# Sequence changes in a minibinder against a Bacteroidota restriction endonuclease domain-containing protein

The target was a putative restriction endonuclease domain-containing protein from Bacteroidota, and the binder was a minibinder of 67 residues.

Target sequence: MIPDLYIPTYTVNDWKIWEGEWELIKGTPVAMSPSPFNKHQLMSGDIHTYFNNVVRQNKPSCNCRVLFEQDWIIDESNVVRPDISIVCGDLDPEGHITRPPVLIVEIFSKSTQLKDRNTKFSLYEFCGVKYYLMADPDTASMEVYELTDNKYKQIFPPFHFKLSEVCLIDFDIKAAIQL

Starting design, the first incumbent: QREIKSVEIELTIEDDEVDVKFVFEFDDGEEVPIRIRFYASEDDPEDLARNLAPALALAFQLAEQRR

Predicted structure:
């Protein structure tokens, strides 16, 4: 009998066996978009390529990896899959992301702007993601936020990202998303 | 194993955020609630349908674990 219809929450162990593409946010399954349009995929590819080239050009000081659609296991109740993540330091090739990426890019789909602007924004701010970039394929534009005093503040060109103590890169929106 | 007798589906839509409550009734009378969230343009029925389909599929997967 379920007299009050208590709604269960789920864990990472539950999430691991789900069929399909899911995030887990505060124990609730949250669907990922089932069919992103070409514009989303093309923009994701362009931004990933841009960051990957910049990081590789700054070796050996930049010990960072640029990941594409990789799961970040935050805790037992929270798993997200950012469009693009930059993680510096050692990374287990047999695992998922298990610490806050220094930089995350989310690229809007038709319906996910509020998730990216509200839920993801607050979650990433709380988790200490230093740079949060939100890209809009419809306008070919991007908003860039930097964590300052535990709060995101929008920053503007010129962009200089400190990915680690020894890895400083320049970022140009037009160079990253102009194709 | 007990069988699923019925499912009730309630969508709560707020600013493109869709919370779907599924209530599965098993043939022994137990009701099992499952909540899943997705995002879809509230003014676009096809977008709602596209995103509801995988939510329904996961809801049945979760309900099957309770059989």
């Amino acid at each position: 009998m379920i007299p009050d219809l208590y709604i269960p929450t789920y864990t990472v162990n539950d999430w691991k066996i789900w069929e399909g593409e899911w995030e887990l946010i505060k124990g609730t399954p949250v669907a990922m978009s089932p069919s992103p349009f070409n514009k989303h995929q093309l923009m994701s590819g362009d931004i990933h390529t841009y960051f990957n080239n910049v990081v590789r050009q700054n070796k050996p000081s930049c010990n960072c990896r640029v990941l594409f659609e990789q799961d970040w296991i935050i805790d037992e109740s929270n798993v997200v899959r950012p469009d693009i993540s930059i993680v510096c330091g050692d990374l287990d090739p047999e695992g998922h992301i298990t610490r806050p990426p220094v930089l995350i890019v989310e690229i809007f789909s038709k319906s996910t702007q509020l998730k990216d602007r509200n839920t993801k924004f607050s979650l990433y701010e709380f988790c200490g993601v230093k740079y949060y970039l939100m890209a809009d394929p419809d306008t070919a534009s991007m908003e860039v936020y930097e964590l300052t005093d535990n709060k995101y503040k929008q920053i503007f060109p010129p962009f200089h990202f400190k990915l680690s103590e020894v890895c400083l890169i320049d970022f140009d929106i037009k160079a990253a998303i102009q194709l | 194993q007990r069988e699923i007798k019925s499912v009730e589906i309630e969508l709560t839509i707020e600013d493109d955020e869709v919370d779907v409550k599924f209530v599965f009734e098993f043939d022994d009378g137990e009701e099992v609630p499952i909540r899943i969230r997705f995002y879809a343009s509230e003014d676009d029925p096809e977008d709602l349908a596209r995103n509801l389909a995988p939510a329904l599929a996961l809801a049945f997967q979760l309900a099957e674990q309770r059989r």

Every structure and every ranking below was computed; no binding was measured, so each outcome is a predicted change.

## 1. Candidate A55Y/Q65L

Both swaps sat on the binder's helix 1. A55 made only slight contact with target W22, and Q65 only slight contact with target I17.

The candidate ranked worse, and the incumbent was kept. Y55 did gain contacts with target W22, V30 and A31, and its side chain hydrogen-bonded to the backbone of A31; L65 rested against I17. The binder shifted in its pose, however. P33 lost target L5 and I7, and I36 lost W22. The likely reason is size: a large ring in place of a small alanine may have cost more in established contacts than it added. The two swaps were not separated.

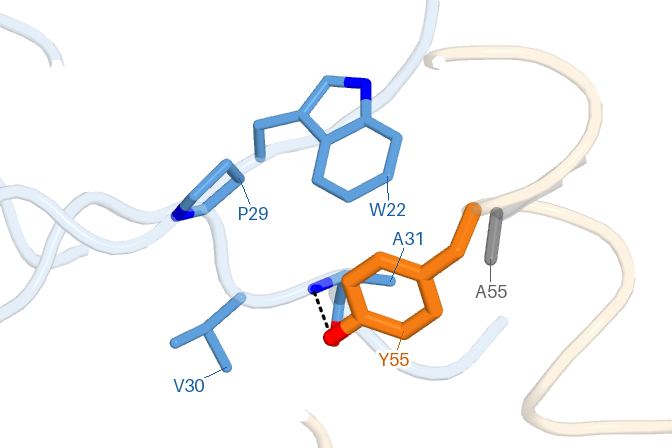
Close-up of A55Y beside target residues W22, P29, V30 and A31, with the old side chain in gray, the new one in orange and the target in blue. Dashes in these pictures mark polar contacts in a single prediction; the discussion ignores those that don't recur across predictions.

## 2. Candidate I36Q/A40K/D44E/P54T

I36, on strand 3, lay against target W22 and P29. D44, in a loop, formed a salt bridge with target K110. A40, in the same loop, had slight contact with S111, and P54, on helix 1, had slight contact with W22.

This candidate ranked far worse than the incumbent, which stayed in place. The model could not place the altered binder with confidence, so no new contacts can be described. I36Q put a polar amide where a greasy side chain had met an aromatic ring and a proline, which may have contributed. D44E kept the negative charge. With four swaps made together, the loss cannot be assigned to any one.

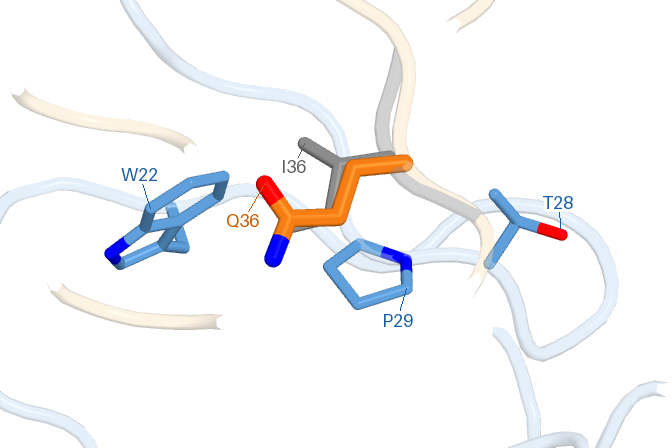
Close-up of I36Q beside target residues W22, T28 and P29.

## 3. Candidate E31H/L58A

E31, on strand 3, grazed target L5. L58, on helix 1, was in firm contact with target W18, W22 and P29.

Predicted affinity was far lower, and the incumbent was retained. H31 touched L5 as lightly as E31 had. A58 still reached W22 but no longer W18 or P29. Elsewhere, Y39 lost its contacts with target S111, including a backbone hydrogen bond, and Q61 lost its hydrogen bond to the backbone of I17. Alanine's smaller side chain probably left hydrophobic surface on the target uncovered, although E31H was not tested apart from it.

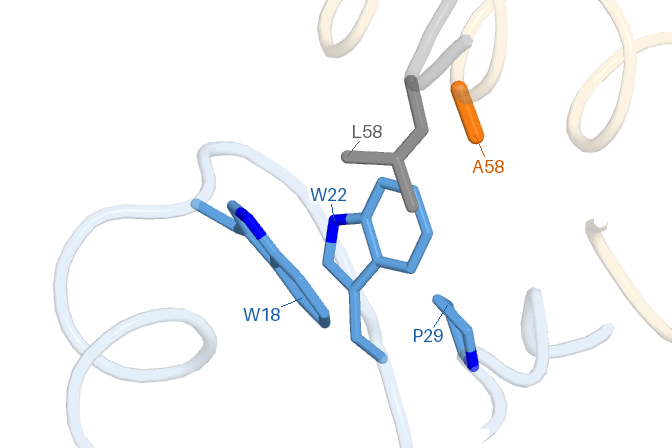
Close-up of L58A beside target residues W18, W22 and P29.

## 4. Candidate V32K/L58Y

V32, on strand 3, had no steady contact with the target. L58 was the helix residue that met target W18, W22 and P29.

The incumbent survived again, as this candidate ranked far worse. No reliable placement of the binder came out of the model, so the fate of the contacts at L58 is unknown. Tyrosine is bulkier than leucine and carries a polar hydroxyl, and may have fitted poorly among those three residues. V32K also introduced a charge, and the pair does not show which swap mattered more.

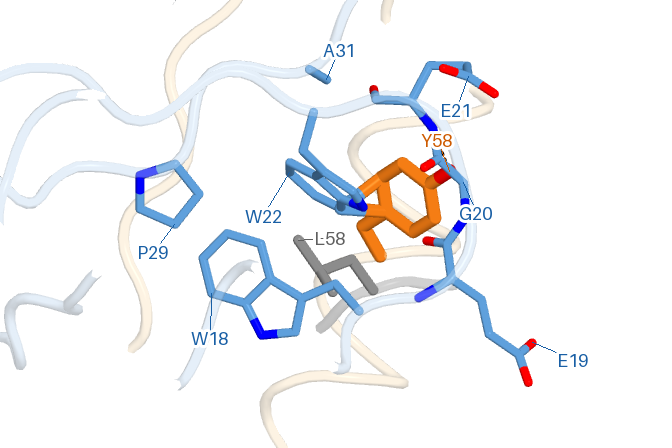
Close-up of L58Y beside target residues W18, E19, G20, E21, W22, P29 and A31.

## 5. Candidate D16N/E31Y/P33K/F38S

D16, in a loop, made slight contact with target S111. On strand 3, E31 brushed L5, P33 sat against L5 and I7, and F38 made slight contact with A31.

The candidate ranked worse, so the incumbent was unchanged. Several new contacts looked favorable: N16's side chain hydrogen-bonded to the backbone of target K110, and Y31 rested on P3 and L5. K33 still touched L5 and I7, and S38 remained near A31. Against this, Y39 lost its backbone hydrogen bond to S111. One plausible cost was the charge that P33K placed beside two hydrophobic target residues, but the four swaps cannot be told apart.

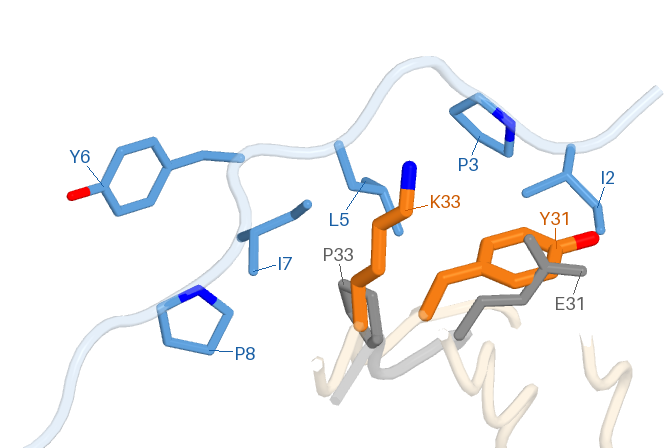
Close-up of P33K and E31Y beside target residues I2, P3, L5, Y6, I7 and P8.

## 6. Candidate R37I

R37, on strand 3, lay against target V30 with its side chain, while its backbone paired with the backbones of target P29 and A31.

This single swap ranked better and became the new incumbent. I37 kept the backbone pairing and the contact with V30, and added one with T28. Y39 lost its contact with V30. The likely gain was one of polarity: a greasy, uncharged side chain suits V30 better than a charged arginine does. Because nothing else was changed, the predicted improvement belongs to R37I.

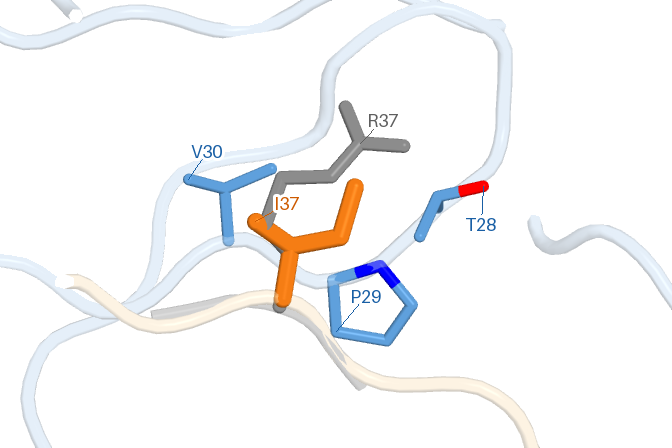
Close-up of R37I beside target residues T28, P29 and V30.

## 7. Candidate R35P

R35, also on strand 3, was in contact with target I7 in the new incumbent.

The candidate ranked worse, and the incumbent, with I37, was kept. P35 held on to I7 and gained P8, so its own contacts do not account for the result. The change lay next door: P33 lost its contacts with target L5 and I7. That loss may explain the lower rank. Since the swap was made alone, the result does belong to R35P, but only in this version of the binder.

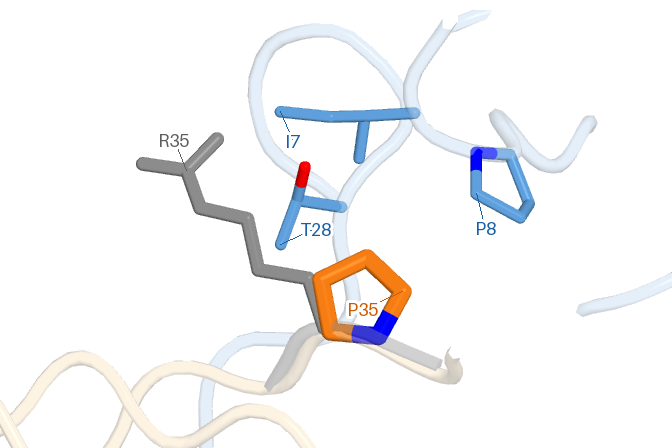
Close-up of R35P beside target residues I7, P8 and T28.

## 8. Candidate E8N/Y39D/D47Y/L58Q

E8, on strand 1, made slight contact with target I2, and D47, on helix 1, with S111. Y39, on strand 3, lay against S111 and K115. L58 still covered W18, W22 and P29.

Ranked far worse, the candidate left the incumbent in place. The binder could not be positioned confidently, so the new contacts are unknown. Two of the swaps removed substantial contact surface: Y39D exchanged an aromatic ring for a small charged group, and L58Q put a polar amide against hydrophobic residues. Either could have contributed, and the combination does not separate them.

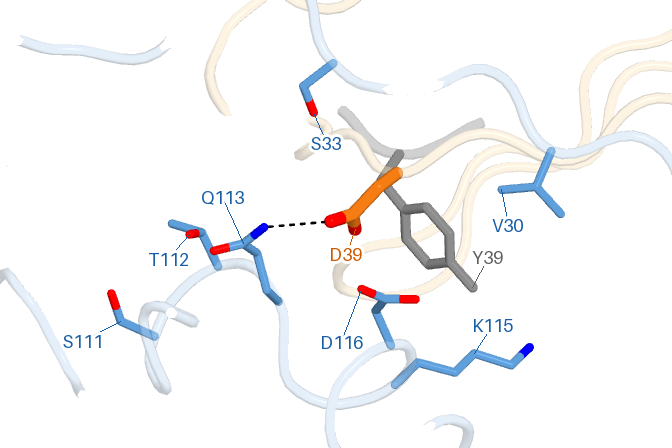
Close-up of Y39D beside target residues V30, S33, S111, T112, Q113, K115 and D116.

## 9. Candidate K21L/D47E/A49G/L62I

K21, on strand 2, was in contact with target I7. On helix 1, D47 had slight contact with S111, A49 had no steady target contact, and L62 sat against target Y10 and W18.

The candidate ranked better, and all four swaps were carried forward. L21 kept I7 and added I2. I62 covered the same two aromatic residues as before, while E47 and G49 were little changed in their contacts. A plausible contribution came from K21L, which replaced a charged side chain with a hydrophobic one beside two isoleucines. The credit remains shared, as no swap was tested alone.

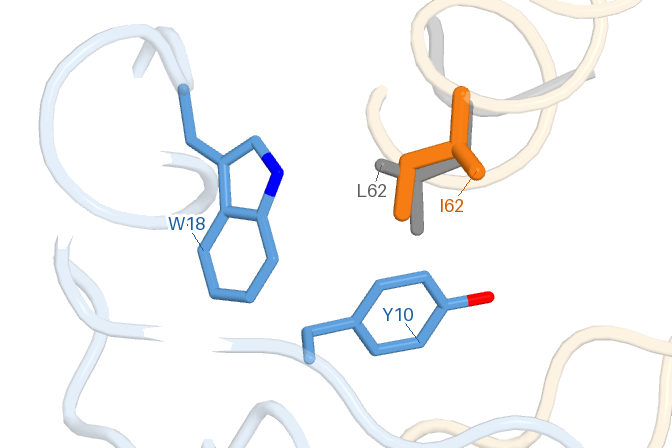
Close-up of L62I beside target residues Y10 and W18.

## 10. Candidate L21V/I34Y/N51L/A55V

L21 now touched target I2 and I7. I34, on strand 3, made slight contact with Y10. On helix 1, N51 lightly touched P34 and A55 lightly touched W22.

Predicted affinity fell far below that of the incumbent, which stood. Locally, contacts were held or increased: V21 kept both isoleucines, Y34 lay against target Y10, L51 against P34, and V55 against W22. Yet D16 lost S111, and I62 lost W18. Added bulk at several positions may have disturbed the fit elsewhere, but the contacts do not identify which swap was responsible.

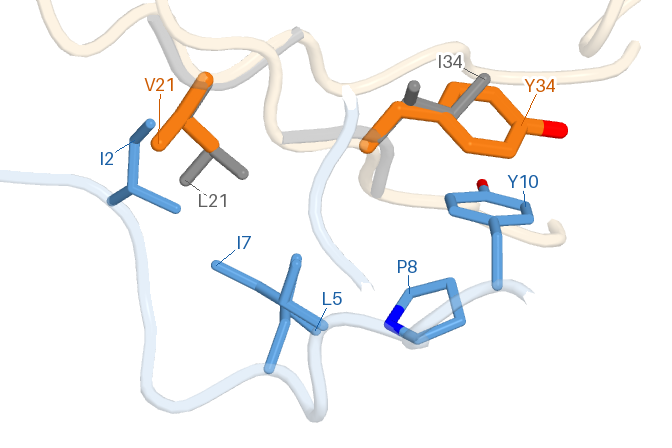
Close-up of L21V and I34Y beside target residues I2, L5, I7, P8 and Y10.

## 11. Candidate Y39N

In the incumbent, Y39 lay against target S111, T112 and K115.

Alone, this swap ranked far worse, and the incumbent was kept. N39 retained only slight contact with T112, and the binder's pose shifted. P33 moved from L5 to target Y10, I34 gained W22, and E31 gained a backbone hydrogen bond to Y10, while L21 lost I7 and D16 lost S111. The small amide probably could not replace the broad contact of the tyrosine ring. Here the predicted loss can be assigned to Y39N itself.

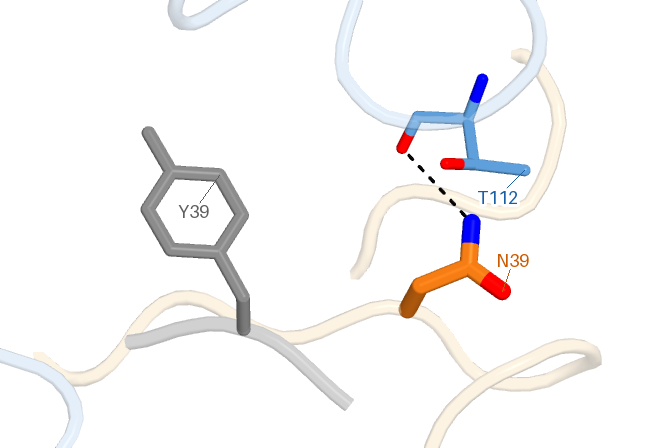
Close-up of Y39N beside target residue T112, with the old binder laid onto the new pose.

## 12. Candidate D16N/Y39Q/A40G/L58Y

D16 was in contact with target S111, which A40 touched only lightly. Y39 lay against S111, T112 and K115, and L58 against W18, W22 and P29.

The candidate ranked far worse and was not carried forward. Again the model gave no trustworthy placement, so new contacts cannot be reported. Y39Q removed an aromatic ring, which fits the loss already seen with Y39N, but L58Y was changed at the same time and could have been as important.

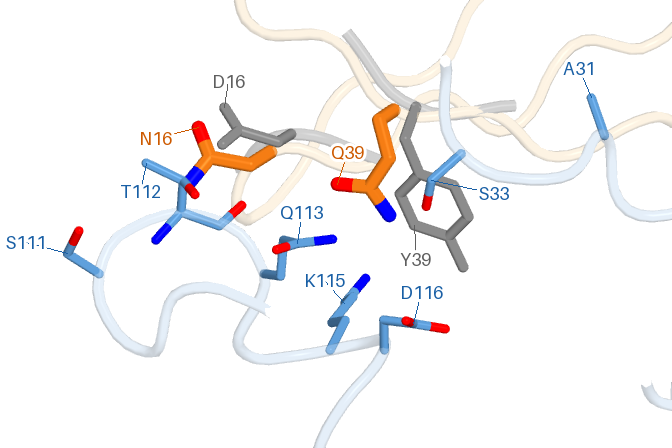
Close-up of Y39Q and D16N beside target residues A31, S33, S111, T112, Q113, K115 and D116.

## 13. Candidate R35P/P54K

R35 touched target I7, and P54, on helix 1, made slight contact with W22. R35P had been tried before, in an incumbent that lacked L21, E47, G49 and I62.

This time the candidate ranked better and became the incumbent. P35 met target I7, P8 and Y10, and the side chain of K54 hydrogen-bonded to the backbone of M32. Y39 lost T112. The new hydrogen bond may have helped, as may the compact, uncharged proline among hydrophobic neighbours. Whether P54K or the changed background reversed the earlier result for R35P was not resolved.

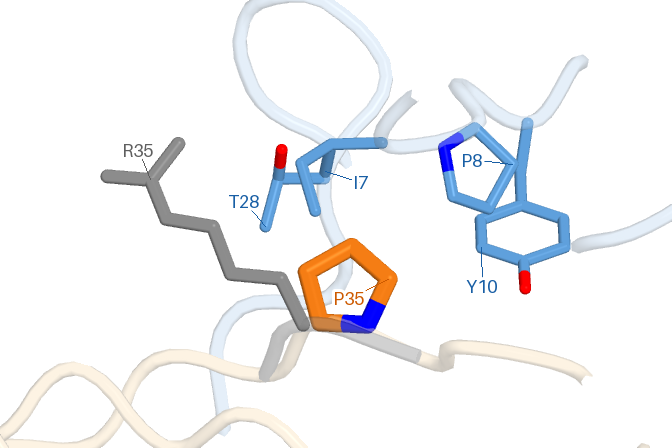
Close-up of R35P beside target residues I7, P8, Y10 and T28.

## 14. Candidate Q65N

Q65, near the end of helix 1, made only slight contact with target I17.

The swap was close to neutral: the candidate ranked about the same, and the incumbent was retained. N65 touched I17 just as lightly, and D43 gained a salt bridge with target K110 without a visible benefit in rank. The two side chains carry the same amide group and differ only in length, which probably mattered little at so marginal a contact.

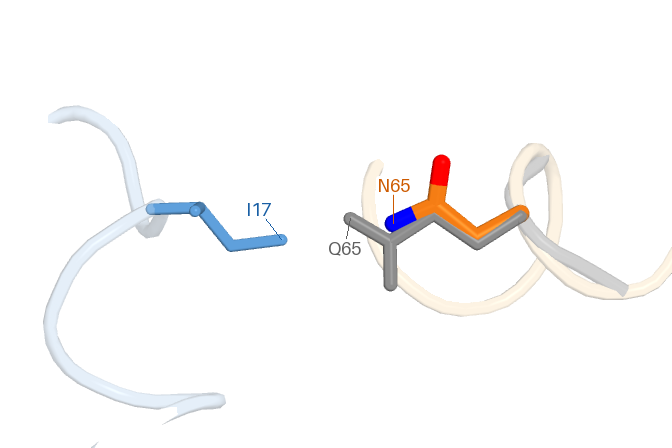
Close-up of Q65N beside target residue I17.

## 15. Candidate L21T/A55K

L21 was in contact with target I7, and A55 made slight contact with W22.

The candidate ranked far worse, leaving the incumbent unchanged. No confident placement was obtained, so the new contacts are unknown. L21T gave up hydrophobic surface beside an isoleucine, and A55K brought a long, charged side chain to a position held by a small one. Both are plausible causes, and they were not separated.

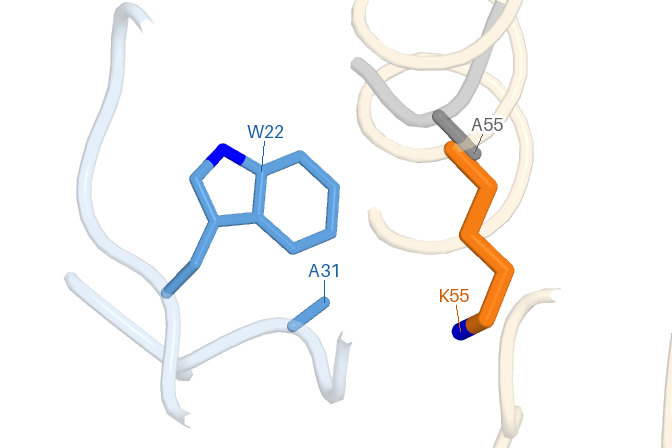
Close-up of A55K beside target residues W22 and A31.

## 16. Candidate I34W/P35Y

These neighbours lay on strand 3. I34 touched target Y10 lightly, while P35 met I7, P8 and Y10.

Predicted affinity was far lower, and the incumbent held. W34 gained firm contact with Y10 and P29. Y35 kept I7 and gained T28, but lost P8 and Y10. Nearby, L21 lost I7 and I37 lost V30. Two bulky aromatic side chains in adjacent positions may have crowded the strand, though neither was tried alone.

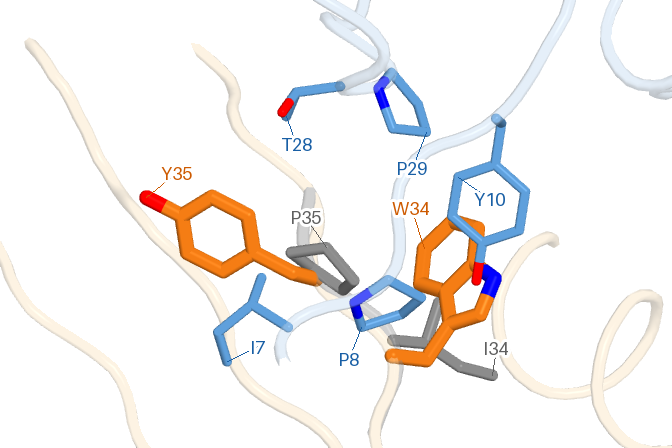
Close-up of P35Y and I34W beside target residues I7, P8, Y10, T28 and P29.

## 17. Candidate E25K/L58Y

E25, on strand 2, had no steady target contact. L58 remained against target W18, W22 and P29.

The candidate ranked far worse and was set aside. K25 still touched nothing steadily. Y58 kept W22 and gained G20 and A31, and its side chain hydrogen-bonded to the backbone of E21, but W18 and P29 were lost. I36 also lost P29, and Q61 its hydrogen bond to the backbone of I17. Tyrosine's extra size probably displaced these contacts. With K25 away from the interface, L58Y is the likelier cause, though not a proven one.

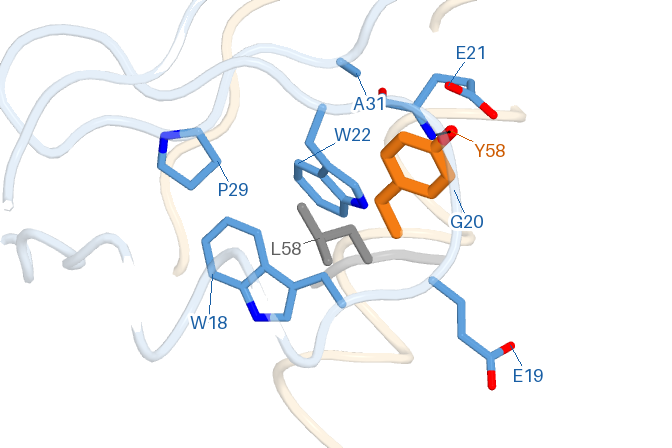
Close-up of L58Y beside target residues W18, E19, G20, E21, W22, P29 and A31.

## Final design

The overall best was candidate 13, which ranked far better than the starting design. It carried K21L, R35P, R37I, D47E, A49G, P54K and L62I.

Final design: QREIKSVEIELTIEDDEVDVLFVFEFDDGEEVPIPIIFYASEDDPEELGRNLAKALALAFQIAEQRR

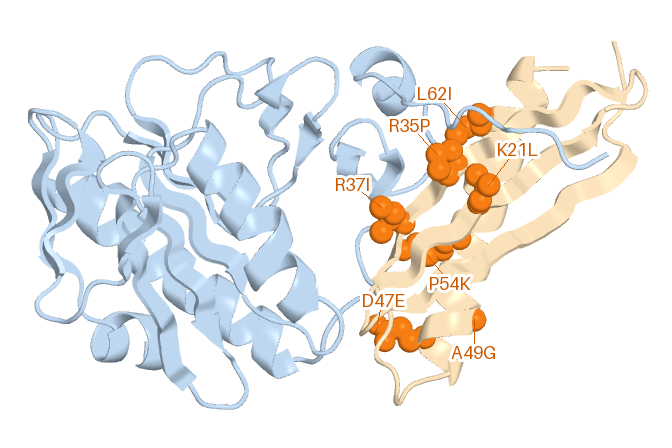
The whole final complex, with the target in pale blue, the binder in pale orange and the side chains that differ from the start as orange spheres.

## What this target wants from a binder

The predictions favor a hydrophobic strand 3 and a helix 1 that covers the target's aromatic residues. At position 37, isoleucine beside target V30 is the best-supported gain, since it was tested alone. Position 21 appears to favor leucine near I7, although its swaps always came in groups. Proline at 35 is favored only in the later background with K54; alone and earlier, it ranked worse. I36 and P33 are best left hydrophobic, on thinner evidence.

On the helix, L58 meets W18, W22 and P29, and every candidate that replaced it with alanine, glutamine or tyrosine ranked far worse, always alongside other swaps. I62 covers Y10 and W18, and Q61, never varied, hydrogen-bonds to the backbones of I17 and E19. K54 offers a further hydrogen bond, to the backbone of M32.

Near S111 and K115, the predictions favor keeping the tyrosine at 39: asparagine alone was enough for a large predicted loss. The changes to avoid are polar or undersized side chains at 39 and 58, and, more tentatively, large aromatics at 34 and 35 or anything bigger than alanine at 55. Position 65 tolerated asparagine. New contacts alone are a poor guide, because several candidates gained them and still ranked worse.